Target, an HTH LytTR-type domain-containing protein from Paenibacillus (possibly a single domain of it): MALLSVTKDVGGKSGITNIEIGDILMLSYSKSIDRVLVHTAETIYYTIGTLTFWNEVLNNSGHNFSLVDRSNSLNLDKVVILDPTFKVAYFESNITPKSKRCIIAGYRFNEVKKSLNLINPGISIQEGY

Starting binder, a nanobody of 121 residues: QVQLVESGGGLVQAGDSLRLSCAASGLTLDIIGAGWFRQAPGREREFVASIEWETGDTYGTDSVKGRFAISRDNAKNTMYLQMNSLKPEDTAVYYCAALARGRGRKASLYWGQGTQVTVSS

This is the structural model for those sequences.
Amino acid sequence: MALLSVTKDVGGKSGITNIEIGDILMLSYSKSIDRVLVHTAETIYYTIGTLTFWNEVLNNSGHNFSLVDRSNSLNLDKVVILDPTFKVAYFESNITPKSKRCIIAGYRFNEVKKSLNLINPGISIQEGY
Amino acid sequence: QVQLVESGGGLVQAGDSLRLSCAASGLTLDIIGAGWFRQAPGREREFVASIEWETGDTYGTDSVKGRFAISRDNAKNTMYLQMNSLKPEDTAVYYCAALARGRGRKASLYWGQGTQVTVSS
Repeated sequence: MALLSVTKDVGGKSGITNIEIGDILMLSYSKSIDRVLVHTAETIYYTIGTLTFWNEVLNNSGHNFSLVDRSNSLNLDKVVILDPTFKVAYFESNITPKSKRCIIAGYRFNEVKKSLNLINPGISIQEGY
Repeated sequence: QVQLVESGGGLVQAGDSLRLSCAASGLTLDIIGAGWFRQAPGREREFVASIEWETGDTYGTDSVKGRFAISRDNAKNTMYLQMNSLKPEDTAVYYCAALARGRGRKASLYWGQGTQVTVSS
């Protein structure tokens, strides 16, 4: 059980919260608040730094994250549905307009799909809406 | 730095079997998953079969299910594709691929050069 120390708020007033790395669906970067957003199924947490740094840290800790565009790092092990039309990854099988989604840059999509074929072959390739 | 080398391709008759091998070398790294893709003339490269390296769990696309079996030998960093009951439509260049972490720590897709499989009717 590997843990990551994050905060529940941007300013860190909530102190340290530890989350299981295996629960992380994706990372995103917000330029407006200068934070890496750590997305789980339950909520979003915050840490400082860059997507590149955290992507490297998590991958060197035995996880499979991919920088899928300039603002998103995707946990390849958590993908359930891959939408080839809009180039979006989903983390649950019952897609609604509120489902969390990770946008994949067009030029990265084929590589991400092939990576998923090799390590997460149970994914469904289908329209998400 | 990771090099994948395929072998075992050739010309065979419909109904024959072939065994493809893919050996990984040049490694100080972990293979995460590996598999085979194929590309027929005028078509896009398509997924054939994969194996998750740690668990040994395998998956094959519907068109090869029951005919092709993928396996691995962790000690040799080698994977195999046993191709049975070959059909002319299996004719393609077969590429092995691996998602692996090299010295650079980032997981990358690595490709072999391809091996030709030709199935005559």

The site centred on a helical stretch of the target. Binder framework residues F37, F47 and W111 lay against target K114, N117 and L118, while CDR loop residues covered E111, S115, I119 and P121. Binder S50 hydrogen-bonded to the backbone of target N117, and binder R101 reached a polar patch at N59, H63 and N64. Numbering is sequential along each chain and follows no antibody scheme. All structures and binding outcomes here were computed, and none was measured.

Trial 1 changed L to S at position 99, in the binder's CDR3, where the leucine rested against target S115 and I119. Relative to the starting design, which was the current lead, the change was predicted to strongly disfavor complex formation. The variant could not be placed reliably on the target. A small, polar serine probably left the greasy side chain of I119 poorly covered. L99 stayed.

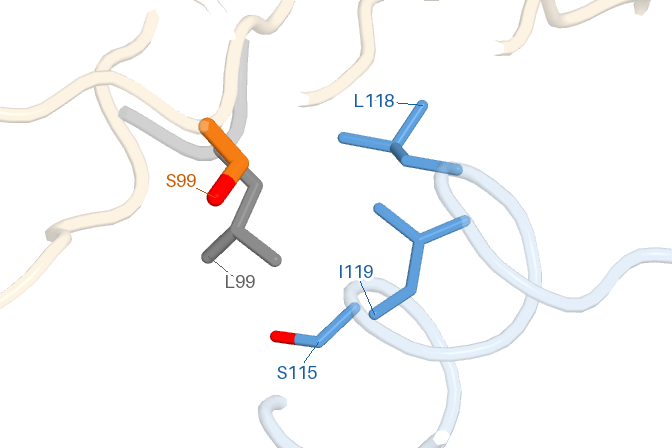
L to S at position 99, overlaid on the earlier pose near target S115, L118 and I119, with the old side chain gray, the new one orange and target residues blue. Each close-up shows one of several predicted models, with close polar atoms joined by dashes; some don't hold up in repeat predictions, and the text doesn't count them.

Trial 2 changed R to K at position 105, a CDR3 residue that leaned on target N60. On a quick pass, the prediction looked about neutral for binding. The lysine kept the positive charge but made no lasting contact with the target, which suggested that the touch on N60 was worth little. The lead kept R105.

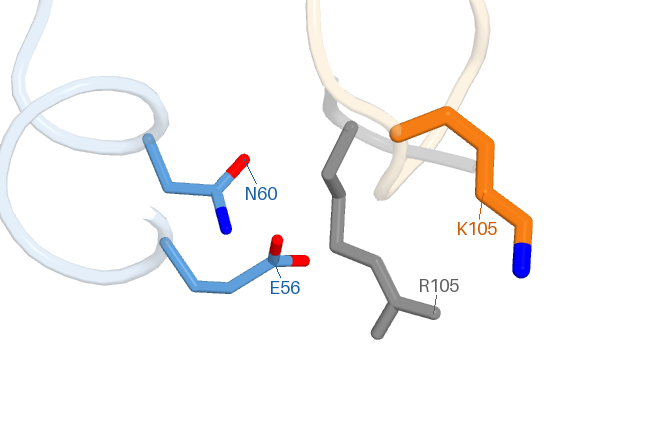
R to K at position 105, with target E56 and N60.

Trial 3 changed L to F at position 109, also in CDR3, where the leucine lay against target E111 and K114. Predicted affinity fell sharply with the current lead as reference. No dependable complex emerged. Leucine can nestle against the carbon stems of these long charged side chains, and a wider, rigid ring may have fitted there less well. The change was dropped.

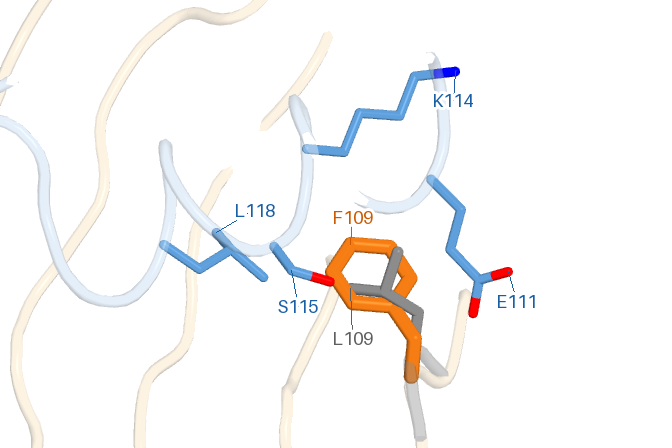
L to F at position 109, set on the earlier pose beside target E111, K114, S115 and L118.

Trial 4 combined I to V at position 32, in CDR1, with G to F at position 104, in CDR3. The isoleucine contacted target I119, and the glycine only grazed target E56. The pair came out as no real change from the current lead in predicted binding. V32 still met I119, while F104 merely brushed E56 and N60. Binder R101 traded its hydrogen bonds to the backbones of target N59 and H63 for a bond to the backbone of G62. Valine seemed to preserve the hydrophobic contact and the ring seemed to add little, though opposing effects could have cancelled. Neither change was kept.

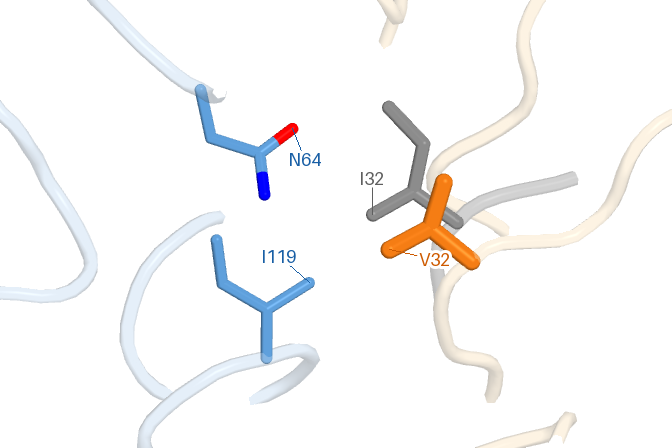
I to V at position 32, with target N64 and I119.

Trial 5 changed L to W at position 99, replacing the leucine that sat on target S115 and I119. The mutant was expected to bind far less avidly than the current lead. Its position on the target was uncertain. Tryptophan is hydrophobic but much bulkier than leucine, so taken with the serine result, this suggested a space suited to a nonpolar side chain of medium size. L99 was again retained.

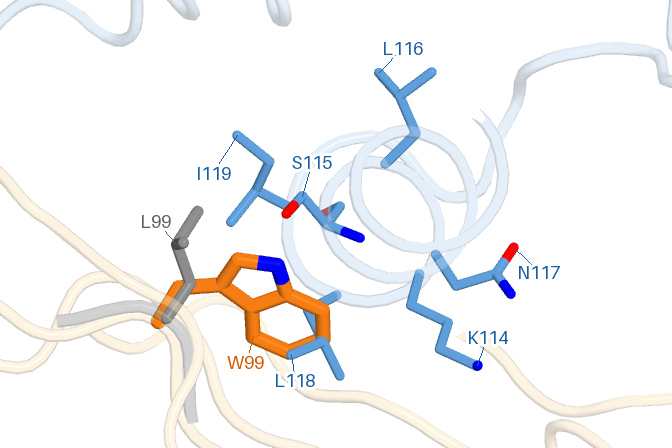
L to W at position 99, superimposed on the earlier pose along target residues K114 to I119.

Trial 6 changed K to N at position 106, a CDR3 residue with no persistent target contact. Modelled binding was impaired, and the variant had no trustworthy placement. The contacts did not explain the loss, although an effect on the shape of the loop was possible. The lead was left as it was.

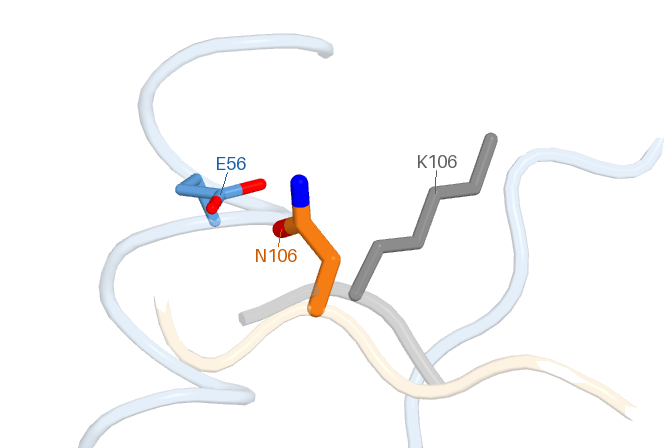
K to N at position 106, shown on the earlier pose with target E56.

Trial 7 changed A to V at position 97, at the base of CDR3, where the alanine just reached target L118. Relative to the current lead, valine was predicted to disfavor complex formation by a wide margin. No convincing arrangement of the two proteins was found. The branched side chain may have crowded L118 or the neighbouring binder residues that cradled it. A97 stayed.

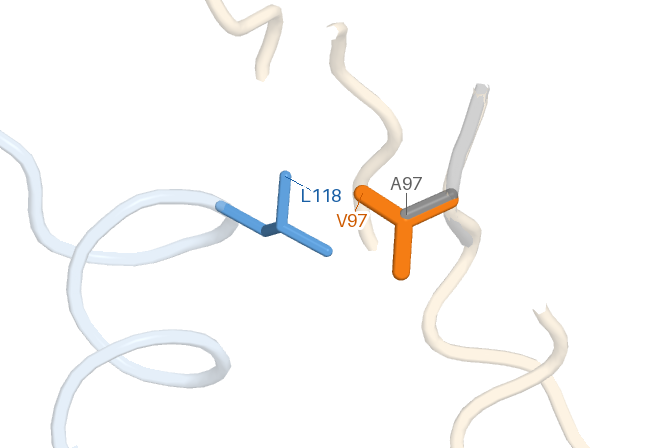
A to V at position 97, laid over the earlier pose next to target L118.

Trial 8 changed D to S at position 57, in CDR2, where the aspartate had no regular partner on the target. A quick pass indicated that this helped predicted binding. The serine had no such partner either, so direct contacts could not account for the gain. Removing a negative charge might have altered longer-range electrostatics or the loop's preferred shape. The S57 variant became the current lead.

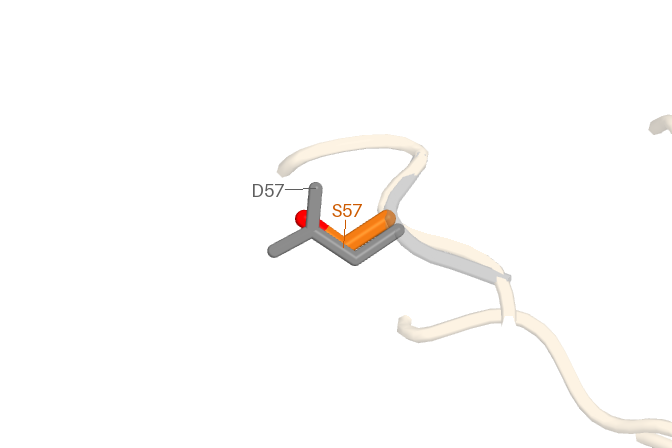
D to S at position 57, with no target residue near enough to be drawn.

Trial 9 made two changes in CDR3, K to P at position 106 and A to N at position 107. Neither original residue touched the target consistently. Computed affinity increased over that of the current lead. N107 lay against target N59 and hydrogen-bonded to N64 and to the backbone of H63, while binder R101 picked up a contact with target G62. P106 stayed clear of the target. Asparagine's amide can both donate and accept hydrogen bonds, which suited this polar patch, and proline may have stiffened the loop. The credit could not be divided between them, and both were carried forward.

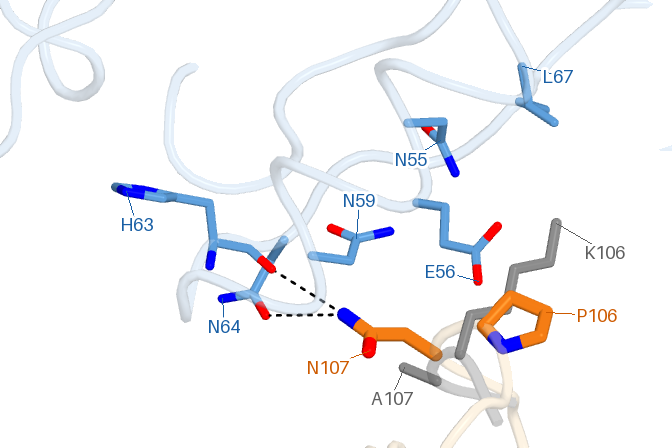
A to N at position 107 and K to P at position 106, with target residues including E56, N59, H63 and N64.

Trial 10 changed A to W at position 98, a CDR3 residue in marginal contact with target L118. This entry was a predicted regression from the current lead. Despite its size, the tryptophan still only skimmed L118. Further along the loop, binder N107 lost its contact with target N59, which instead met the side chain of binder R101 and hydrogen-bonded to the backbone of binder G102. The added bulk apparently shifted CDR3 without burying useful surface. A98 was kept.

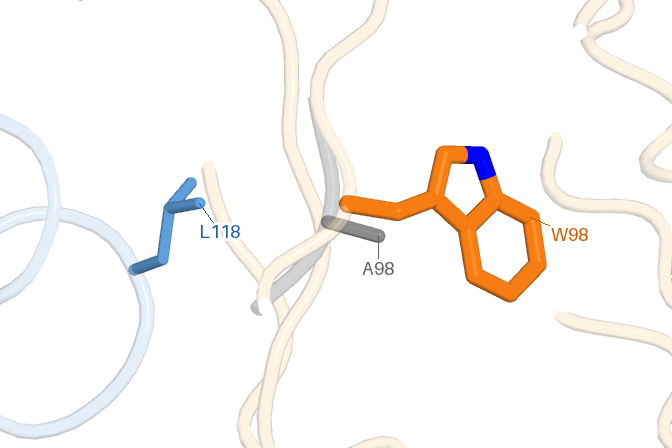
A to W at position 98, with target L118.

Trial 11 changed I to A at position 32, where the CDR1 isoleucine now touched both N64 and I119 of the target. The mutant was predicted to bind much less avidly than the current lead. Its complex could not be modelled with any certainty. Valine had been tolerated here in trial 4, albeit alongside another change, so alanine was probably too short to reach I119. I32 remained.

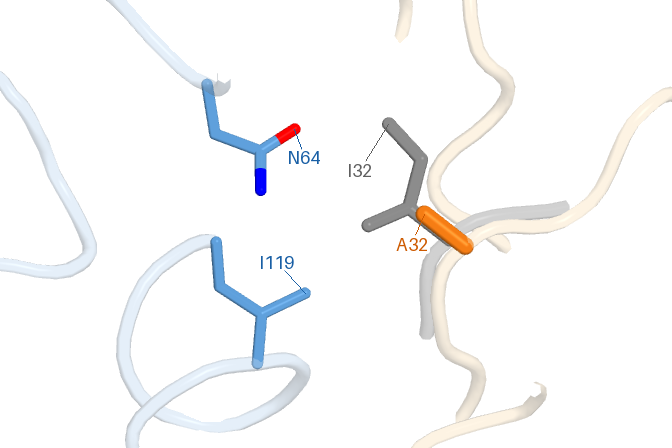
I to A at position 32, overlaid on the earlier pose with target N64 and I119.

Trial 12 paired R to D at position 101 with N to T at position 107. The arginine had hydrogen-bonded to target N64 and the backbones of N59 and H63, and had rested on G62. The asparagine had touched N59 and bonded to N64 and the H63 backbone. Predicted binding was severely impaired, and no reliable bound geometry was obtained. Aspartate is short, oppositely charged and unable to donate hydrogen bonds as arginine does, while threonine has less reach than asparagine. Either could have weakened the hold on the polar patch. Both were discarded.

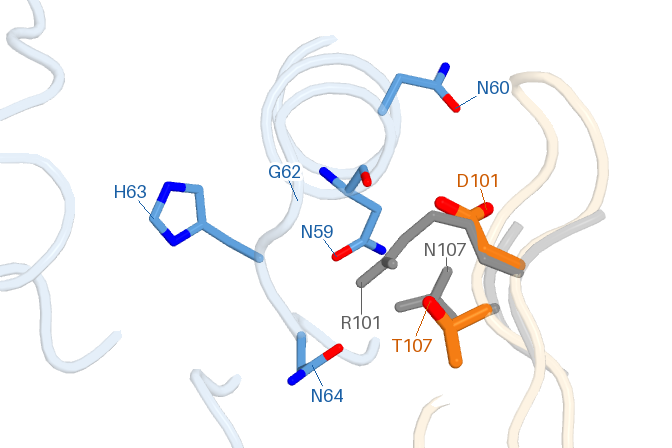
N to T at position 107 and R to D at position 101, placed on the earlier pose with target N59, G62, H63 and N64.

Trial 13 changed N to I at position 107, replacing the amide that contacted target N59, H63 and N64. Relative to the current lead, complex formation seemed essentially unaffected in the prediction. The isoleucine pressed against N59 and N64 without hydrogen bonding. Those bonds therefore looked dispensable, perhaps because close nonpolar contact made up for them. This also made the aspartate at 101 the likelier, though unproven, cause of the loss in trial 12. The lead kept N107.

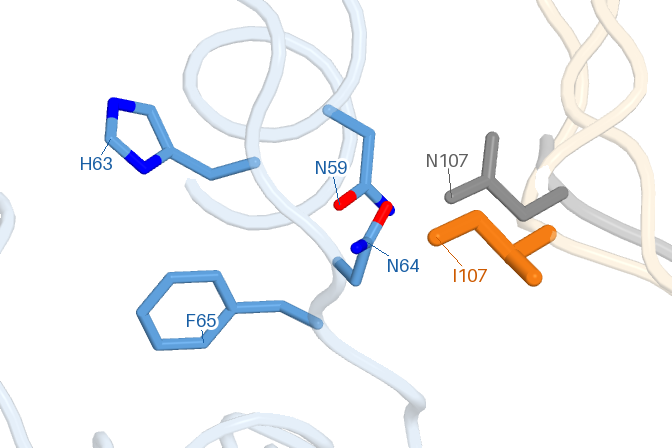
N to I at position 107, with target N59, H63, N64 and F65.

Trial 14 changed L to F at position 109 in the updated lead, where the leucine contacted only target E111. On a quick pass, this hurt predicted binding, though less severely than in trial 3. The ring settled on target K114 and L118, while binder F37 lost its contact with K114 and binder N107 lost its contact with N59. The phenylalanine seemed to gain its place at the expense of existing contacts. L109 stayed.

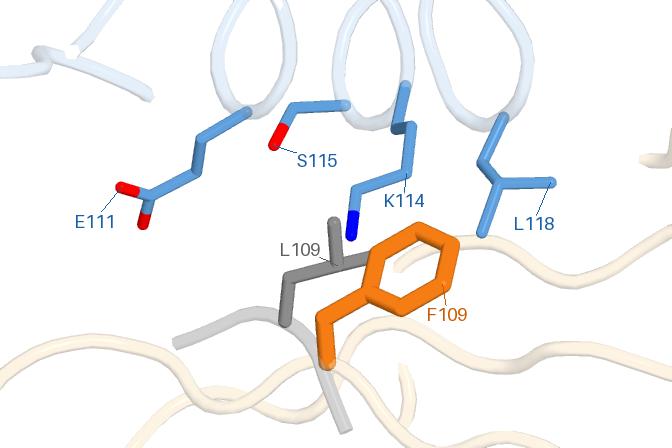
L to F at position 109, with target E111, K114, S115 and L118.

Trial 15 changed E to R at position 52, in CDR2, where the glutamate made no sustained contact with the target. Predicted affinity rose with the current lead as reference. R52 formed a salt bridge with target D77, hydrogen-bonded to the backbone of I119 and lay against that residue. The likely reason was that a negative charge near D77 had given way to a long, positive side chain able to pair with it and cover I119 as well. The change was kept.

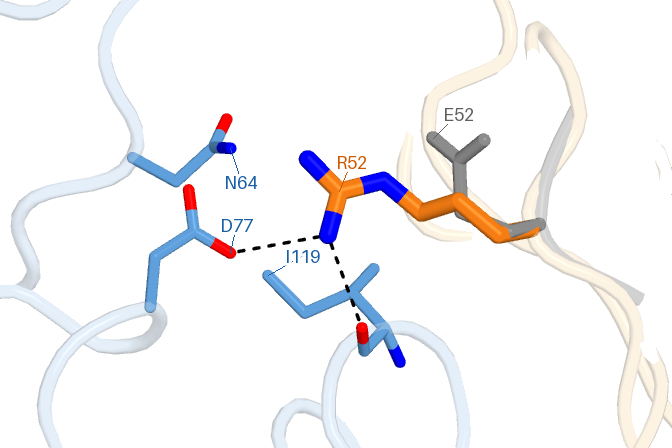
E to R at position 52, with target N64, D77 and I119.

That variant was the best design overall. It carried R52, S57, P106 and N107, had a confidently modelled interface and was predicted to bind far better than the starting design.

Final binder sequence: QVQLVESGGGLVQAGDSLRLSCAASGLTLDIIGAGWFRQAPGREREFVASIRWETGSTYGTDSVKGRFAISRDNAKNTMYLQMNSLKPEDTAVYYCAALARGRGRPNSLYWGQGTQVTVSS

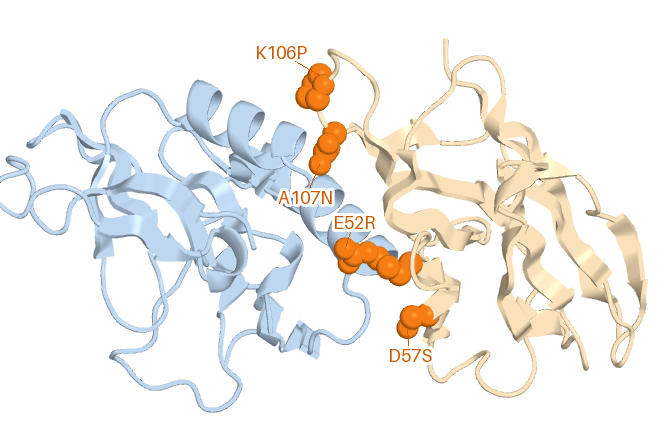
The whole final complex, with the target pale blue, the binder pale orange and the side chains that differ from the start as orange spheres.

For this target, the predictions favored close, moderately sized hydrophobic cover over I119, from leucine at binder position 99 and isoleucine, or perhaps valine, at 32. Binder aromatics F37, F47, Y59 and W111 covered target K114, N117, L118 and P121, and binder S50 bonded to the N117 backbone, although none of these positions was varied. The polar surroundings appeared to suit long hydrogen-bond donors, with arginine at 52 facing target D77 and arginine at 101 facing N59, H63 and N64. Asparagine or isoleucine served at 107 alongside proline at 106, and serine was preferred to aspartate at 57. The predictions argued against shrinking 32 to alanine, making 99 small and polar or very large, adding bulk at 97, 98 or 109, and putting asparagine at 106. They also disfavored acidic side chains at 52, 57 and probably 101.